Design review of a nanobody against a MoaD/ThiS family protein

The target, a MoaD/ThiS family protein from a Deltaproteobacteria bacterium, had this sequence: MAIKIKALQPLSEKIGGNKLEMDWSGGTLGDLLSSLIKKNGPELEKELTGEDGSFAYLVSINGKVKRDISAPIQDGDEIFFFTPLGGG

The starting nanobody was: QVQLVESGGGLVQAGGSLRLSCAASGFDFRIGLFYWYRQAPGKEREWVAAIDSRDDDPRYADSVKGRFTISRDNAKNTVYLQMNSLKPEDTAVYYCNVLLILPELQRRKYWGQGTQVTVSA

Modelled complex:
Amino acid sequence: MAIKIKALQPLSEKIGGNKLEMDWSGGTLGDLLSSLIKKNGPELEKELTGEDGSFAYLVSINGKVKRDISAPIQDGDEIFFFTPLGGG
Amino acid sequence: QVQLVESGGGLVQAGGSLRLSCAASGFDFRIGLFYWYRQAPGKEREWVAAIDSRDDDPRYADSVKGRFTISRDNAKNTVYLQMNSLKPEDTAVYYCNVLLILPELQRRKYWGQGTQVTVSA
């Protein structure tokens, strides 16, 4: 089972590409964020969060922005990380 | 209050083994991304191993791969570090750390007090 992760620079450099496929055994947005940090190490954590721990990115699941870390992520979902200013 | 309490450190001969424990409380253990870090005298703290509540896909620093195993027991809210084939260069204070992603998309990190591991030649 798998999900697709999309991102733009600079985040894409920290996760291994603009588009990547990731094995997924089920879980929430919070689980995905923790898993990405575990897999990619502290440089990804520093990119995703500021010193105060607030997230610098918005996340969409299948094109819908999600702010709830309990949001489920299912097989085949497309997860896009972006910034409010990056679409500018 | 989030608390992490390490135990199991001590003095051991090179080639020996130790098992460290990190007892966690004050948060939902299942959402924690757990690390073991270590800090040798005069050196910066470095991560050693990581585990989360998912897929049993632990991660290790190259210096410990094949010798150390991180694991967890959800029923006891405890993370372990099994250290085998210990070398003098493994001598350090070992710290348990948890990273939490909280409902407001807030990242928090918490540290234990550390436990000393000393490996004699």

The site centred on the target's helical surface from Leu29 to Leu48, flanked by loops carrying Trp24, Phe55 and Ile69. The binder's CDR1 Leu33 lay against target Ile37 and Lys38, while CDR2 aspartates paired with target Lys38 and Lys39. CDR3 reached from target Glu45 to Ile69, making backbone hydrogen bonds to target Gly53 and Phe55.

All structures and outcomes here came from computational prediction, and none from an assay. Numbering is sequential along each chain and follows no antibody scheme. Each trial mutated the reference, meaning the best design up to that point.

In trial 1, the binder carrying R107L was predicted to outperform the starting design in binding the target. In CDR3, Arg107 had formed a salt bridge with target Glu45 and a hydrogen bond to the target's Gly50 backbone. Leucine gave these up, kept the contact with target Thr49 and the backbone bond to Gly53, and gained target Phe55, which binder Ile101 left. Nonpolar contact apparently mattered more here than charge pairing. This became the reference.

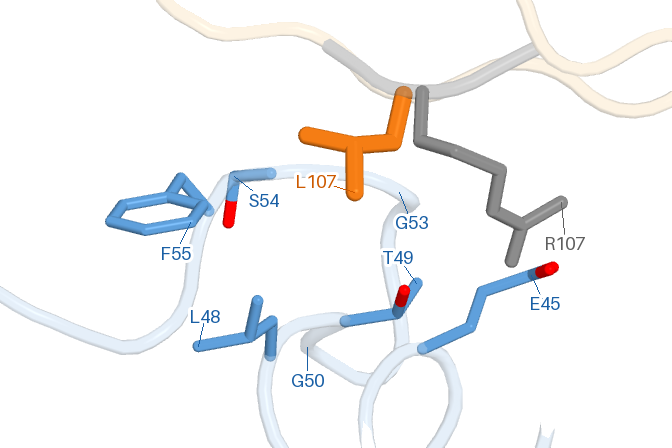
R107L near target Glu45, Thr49 and Phe55, with the old side chain gray, the new one orange and target residues blue. Dashes in these pictures mark polar contacts in a single prediction; the text follows the consensus of the predictions, so the two can differ.

Trial 2 combined D55E+E104G+L105M+K109S, a set predicted to be beneficial for binding. Binder positions 55 and 104 had no stable target contact before or after. Met105 kept leucine's contacts with target Phe55, Arg67 and Ile69 and added Leu29, while Ser109 lost lysine's salt bridge to target Glu45. Elsewhere, binder Tyr35 met target Pro42, and binder Arg108 bonded to the target's Asp52 backbone. Methionine's reach may have helped, but no mutation could be credited alone. All four were carried forward.

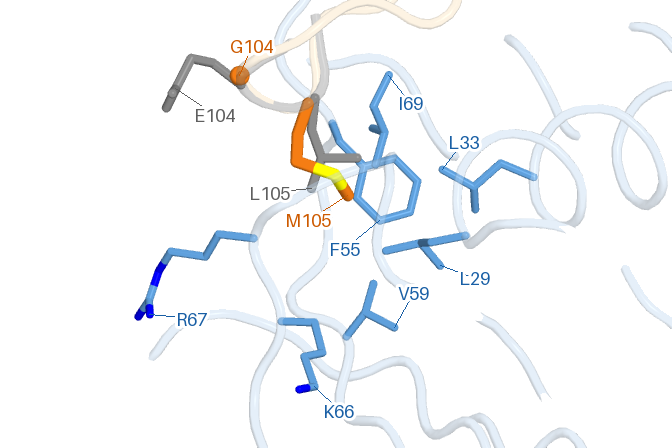
L105M and E104G, shown with target Leu29, Phe55, Arg67 and Ile69.

Under L107T, in trial 3, the modelled interface became much weaker. Binder Leu107 by now rested against target Leu48, Thr49 and Phe55. Threonine lost those contacts and only hydrogen-bonded to the target's Gly53 backbone. The new interactions of binder Tyr35 and Arg108 also disappeared, although binder Asp57 gained a salt bridge to target Lys39. A short, polar side chain seemed a poor fit for this nonpolar patch.

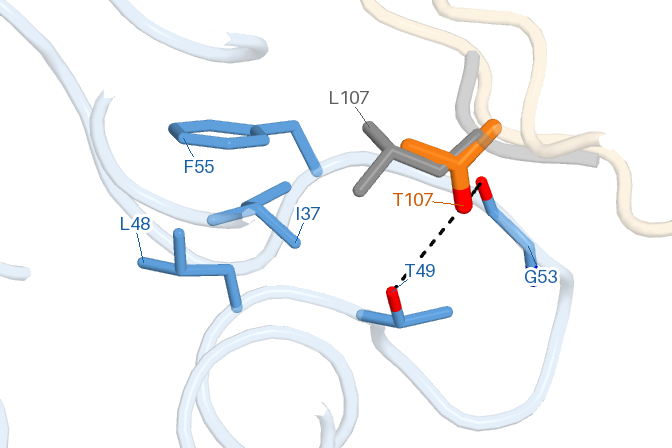
L107T beside target Leu48, Thr49, Gly53 and Phe55.

Compared with the reference, the binder carrying R108S in trial 4 showed a loss of predicted affinity. Arg108 had hydrogen-bonded to the backbone of target Asp52, whereas serine made no lasting contact, probably being too short to reach that loop. Binder Tyr35 also lost target Pro42. The reference was unchanged.

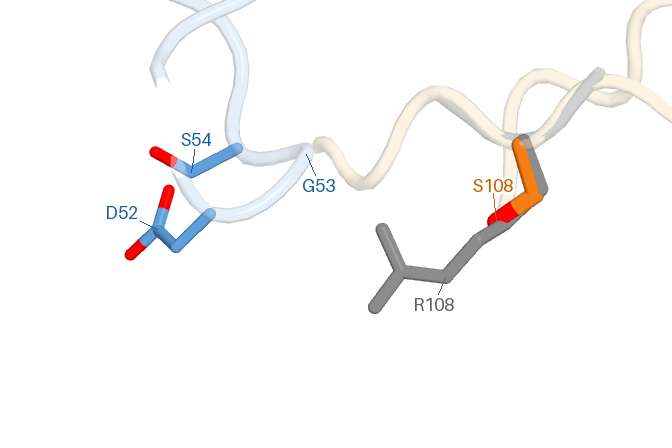
R108S next to target Asp52, Gly53 and Ser54.

When Y35K was introduced in trial 5, predicted binding improved. Binder Tyr35 had leaned against target Pro42; lysine instead formed a salt bridge with target Glu45. That glutamate had lost its CDR3 charge partners in trials 1 and 2, and supplying one from the CDR1 side plausibly satisfied it without displacing Leu107. The mutation joined the reference.

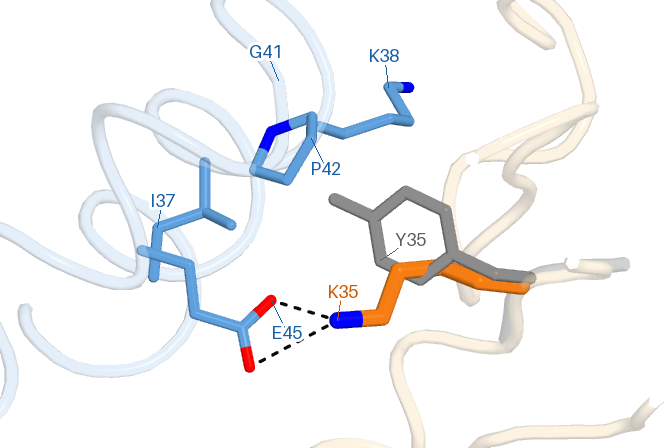
Y35K with target Pro42 and Glu45.

The trial 6 binder, carrying K35H+L107N, was predicted to underperform the reference by a wide margin. The complex could not be modelled reliably, so its contacts were unknown. Histidine, shorter than lysine and mostly neutral, would be a weaker partner for target Glu45, and asparagine would put a polar amide by target Leu48 and Phe55. Either could have contributed, and neither was kept.

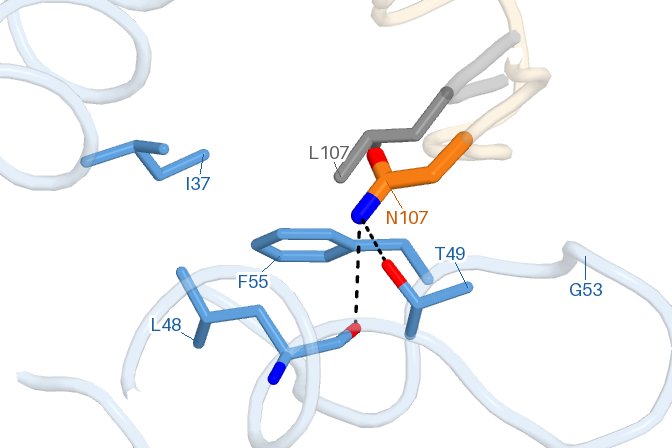
L107N, shown with target Leu48, Thr49 and Phe55.

I101F+R108Y, in trial 7, was computed to be detrimental to binding. Binder Phe101 retained isoleucine's contacts with target Leu33 and Ser34 and added Gly30, Ile37 and Ile69. Binder Tyr108 bonded to the target's Asp52 backbone and lay against Gly53, where arginine had only grazed Asp52. However, binder Leu99 lost target Ile37, and binder Leu107 lost target Leu48 and Thr49. The new rings may have made their contacts at the expense of neighbouring CDR3 residues. The pair was dropped.

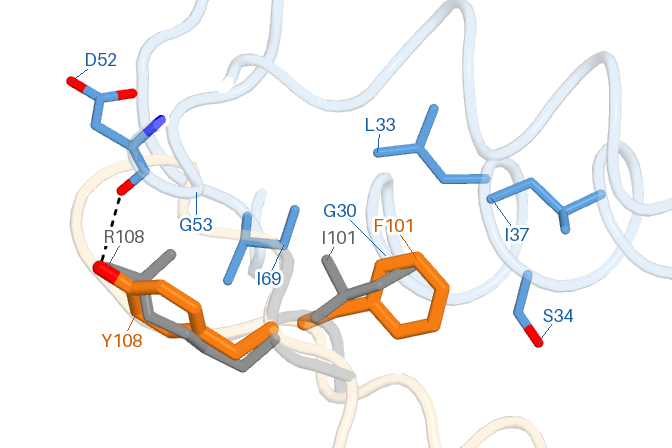
I101F and R108Y among target Leu33, Ser34, Ile37, Asp52, Gly53 and Ile69.

With L99Q, in trial 8, the predicted interface weakened sharply. Binder Leu99, in CDR3, had touched target Ile37 and Glu45. Glutamine stayed against Glu45 and hydrogen-bonded to it, but no longer met Ile37. The hydrogen bond apparently could not make up for the lost nonpolar contact, and leucine stayed.

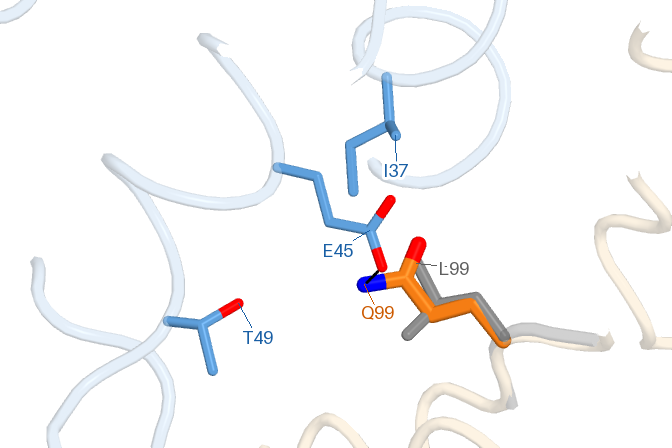
L99Q with target Ile37 and Glu45.

Relative to the reference, L33I+R54G in trial 9 brought a large loss of predicted affinity. Binder Ile33 kept leucine's contact with target Ile37 but exchanged Lys38 for Ser34. In CDR2, glycine removed binder Arg54's hydrogen bond to the target's Gly26 backbone and its contact with Asp31. Both mutations gave something up, so the decline could not be assigned to either, and both were discarded.

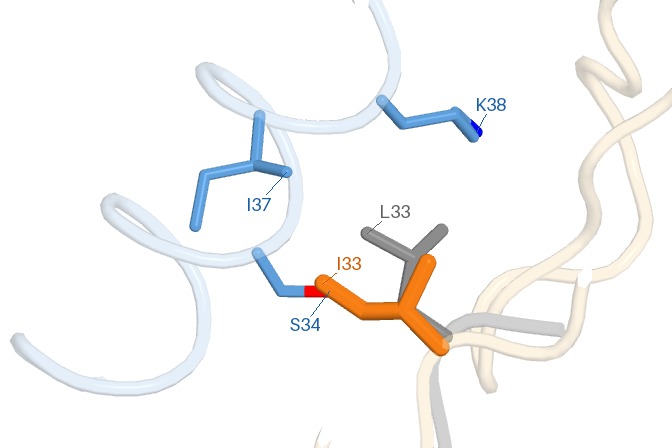
L33I against target Ser34, Ile37 and Lys38.

When L107A was introduced in trial 10, modelled binding declined. Alanine still touched target Thr49 and Phe55 and kept the backbone bond to Gly53, but fell short of Leu48. Binder Ile101 gained target Phe55, and binder Met105 shifted from target Leu29 to target Leu33. The loss was smaller than with threonine, suggesting that the position favored nonpolar character first, with leucine's size adding to it.

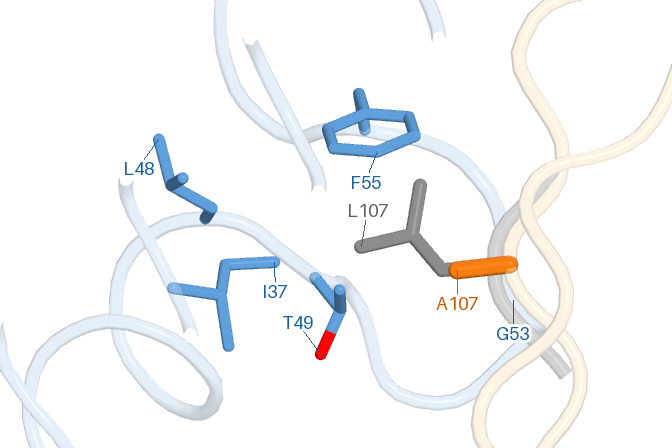
L107A beside target Leu48, Thr49 and Phe55.

In trial 11, the binder carrying L99F+I101P was predicted to outperform the reference. Phe99 kept target Ile37 and Glu45 and extended to Ser34. Pro101 met target Gly30 and Ile69, where isoleucine had met target Leu33 and Ser34. Binder Leu33 also gained target Ser34, and binder Met105 gained target Asp68. A compact proline may have shaped CDR3 while leaving room for the aromatic ring, though this trial could not separate their effects. The pair entered the reference.

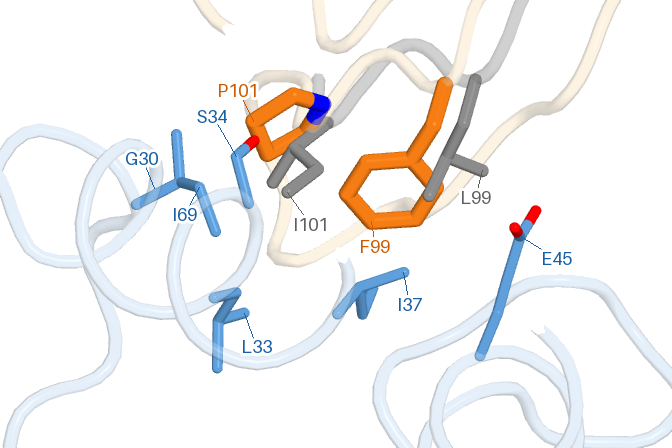
L99F and I101P with target Gly30, Ser34, Ile37, Glu45 and Ile69.

M105I, in trial 12, was predicted to be detrimental to binding. Isoleucine preserved the backbone bond to target Phe55 and the contacts with Phe55, Arg67 and Ile69, but lost Leu29 and Asp68. Methionine's longer, unbranched chain probably reached parts of the site that isoleucine could not, and it was retained.

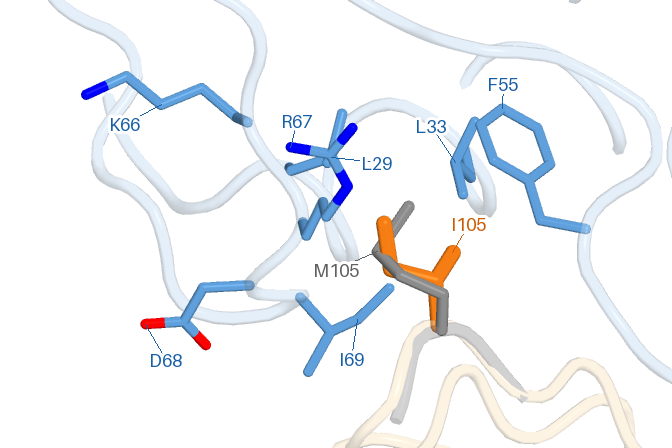
M105I among target Leu29, Phe55, Arg67, Asp68 and Ile69.

Under R59D+R108K, in trial 13, the computed interface became weaker. In CDR2, binder Arg59 had lain along target Lys38 and Lys39 and bonded to the Lys39 backbone, despite the like charges. Aspartate replaced this with a salt bridge to Lys38, which also gained binder Asp57 as a partner but lost binder Asp52. Binder Lys108 lacked arginine's hydrogen bond, by then made to the target's Gly53 backbone. The lost backbone bonds may have outweighed the better charge match, and the pair was set aside.

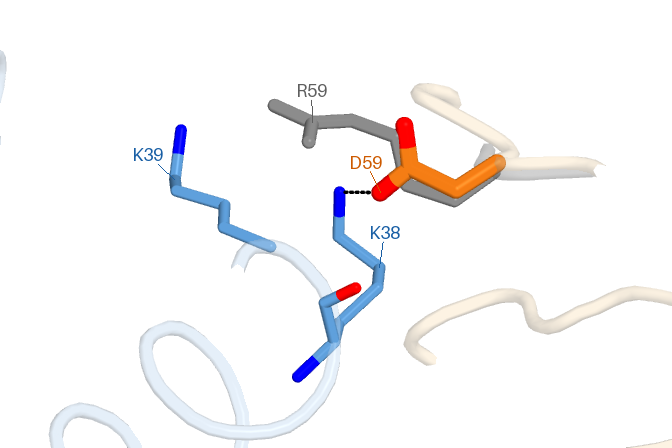
R59D facing target Lys38 and Lys39.

Compared with the reference, the P101I reversion in trial 14 showed lower predicted affinity. Isoleucine returned to target Leu33 and Ser34, leaving Gly30 and Ile69. Binder Leu33 and Phe99 both lost target Ser34, and binder Met105 lost target Asp68. This isolated a contribution from proline in the presence of Phe99, perhaps through positioning its neighbours.

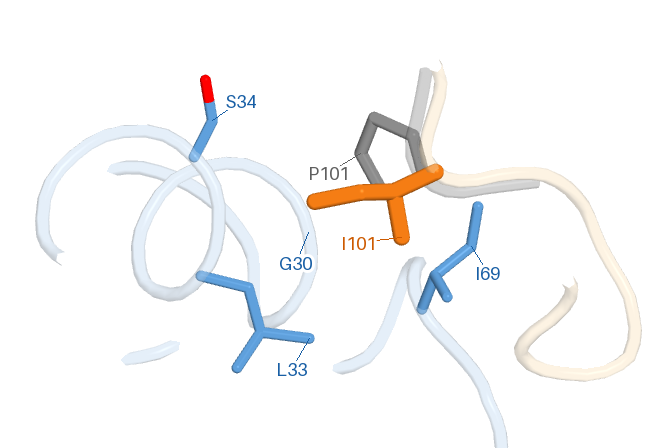
P101I with target Gly30, Leu33, Ser34 and Ile69.

When D56L+S109I was introduced in trial 15, predicted binding fell. Binder position 56, in CDR2, stayed clear of the target with either residue. Binder Ile109 pressed against target Glu45, which serine had only brushed. Nonpolar bulk beside a carboxylate might be unfavorable, but the contacts did not clearly explain the result. Neither mutation was kept.

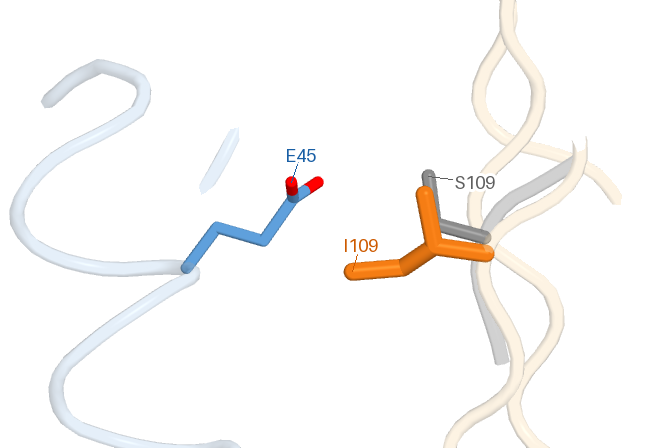
S109I next to target Glu45.

The trial 16 binder, carrying L33F+A50S+I51Q+S53M, was predicted to bind far less well than the reference, and no dependable placement on the target emerged. In the reference, binder Leu33 fitted against target Ser34, Ile37 and Lys38, while the three CDR2 residues had only marginal contact with target Lys38 or Asp31. Phenylalanine may have crowded the helix, or losing the usually buried Ile51 may have disturbed CDR2, but the cause remained unresolved.

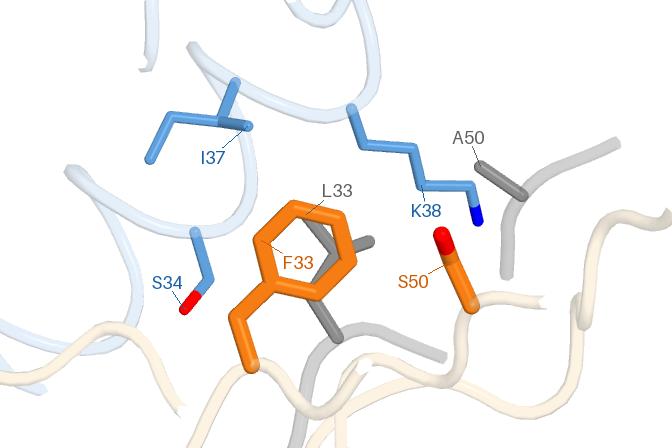
L33F and A50S near target Ser34, Ile37 and Lys38.

L33I+M105L, in trial 17, was computed to be strongly detrimental to binding. Binder Ile33 again lost target Lys38, and binder Leu105 lost target Leu29 and Asp68, just as isoleucine had there. Both designs containing L33I had fared much worse, which cast suspicion on branching close to the backbone at that position, although the mutation was never tested alone. The reference stood.

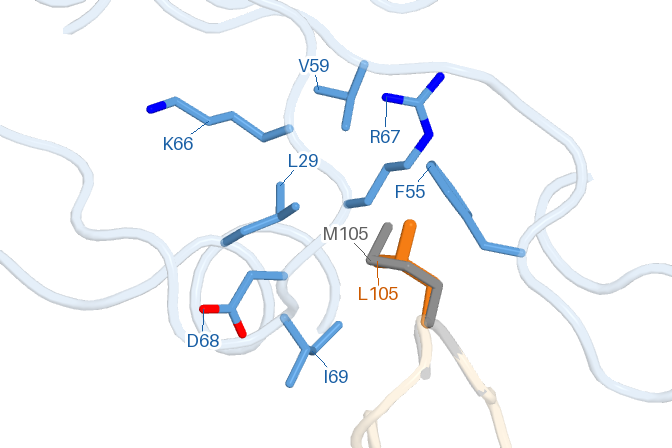
M105L among target Leu29, Phe55, Arg67, Asp68 and Ile69.

With F99V+P101A, in trial 18, the modelled interface became far weaker. Binder Val99 retained only target Glu45, losing Ser34 and Ile37, while binder Ala101 touched the same target residues as proline. Binder Leu107 also lost target Thr49, and binder Arg108 lost its backbone bond to the target. The missing Ile37 contact echoed L99Q, but greater loop flexibility without proline could also have mattered. Both were rejected.

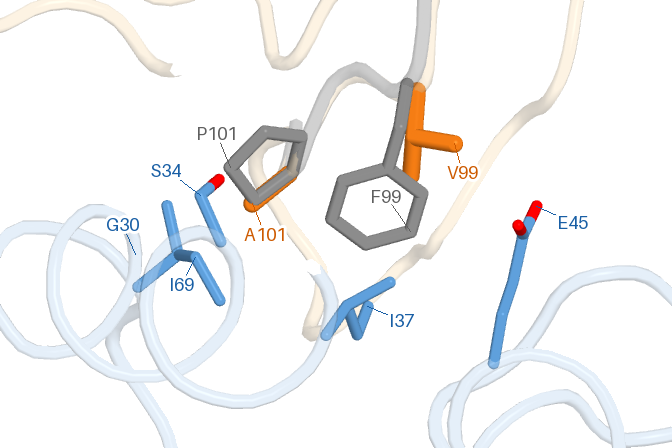
F99V and P101A with target Gly30, Ser34, Ile37, Glu45 and Ile69.

Against the reference, R59N in trial 19 showed essentially no change in predicted affinity. Asparagine hydrogen-bonded to the backbones of target Lys38 and Lys39 and removed the like-charge pairing, but no longer lay along Lys39; binder Phe99 also lost target Ser34. Gains and losses may have cancelled, and arginine stayed.

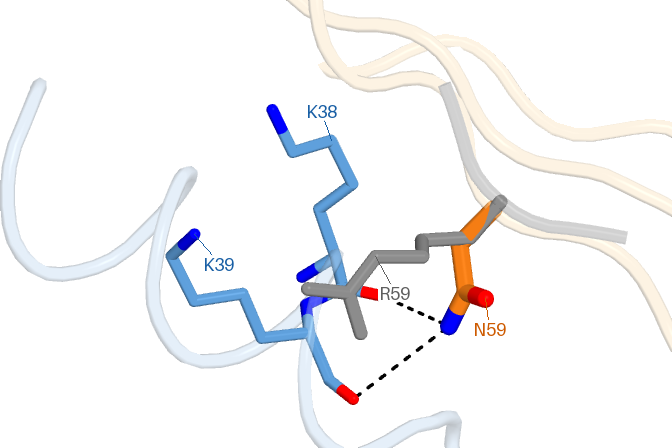
R59N facing target Lys38 and Lys39.

The best design overall was that of trial 11, carrying Y35K+D55E+L99F+I101P+E104G+L105M+R107L+K109S. It was predicted to bind far better than the start, through a confidently modelled interface, and its sequence was: QVQLVESGGGLVQAGGSLRLSCAASGFDFRIGLFKWYRQAPGKEREWVAAIDSREDDPRYADSVKGRFTISRDNAKNTVYLQMNSLKPEDTAVYYCNVFLPLPGMQLRSYWGQGTQVTVSA

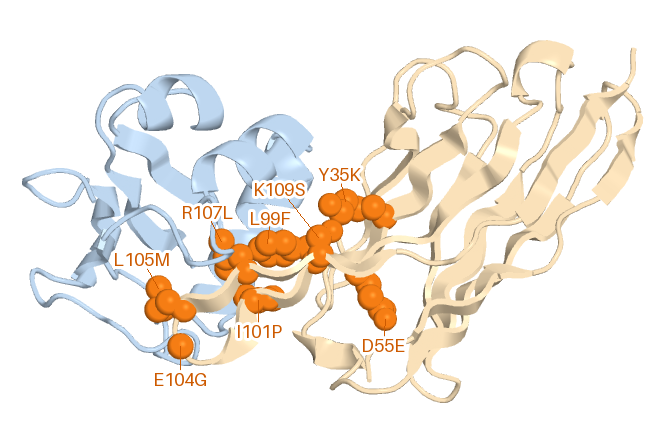
The whole final complex, with the target pale blue, the binder pale orange and side chains that differ from the start as orange spheres.

For this target, the predictions favored a largely nonpolar CDR3 face, with backbone hydrogen bonds to target Gly53 and Phe55. Binder position 107 did best with leucine against target Leu48, Thr49 and Phe55, and position 105 with methionine reaching target Leu29. Position 99 called for a large hydrophobic residue covering target Ile37, with phenylalanine working well alongside proline at 101. Leucine at binder position 33, against target Ile37 and Lys38, was worth preserving, though its replacements were only tried in combination.

Around that core, the predictions favored binder Lys35 paired with target Glu45, and binder Arg108 reaching the backbone of the target's Asp52 and Gly53 loop. The best design also kept binder Asp52 and Asp57 against target Lys38 and Lys39, and binder Arg54 against the target's Trp24 loop. Binder position 59 accepted either arginine or asparagine, each bonding to the target backbone. The predictions argued against small or polar residues at 99 and 107, shorter branched ones at 105, and shortening Arg108. Added bulk or hydrogen bonds were not favored when they cost contact with target Ile37 or the patch around Leu48 and Phe55.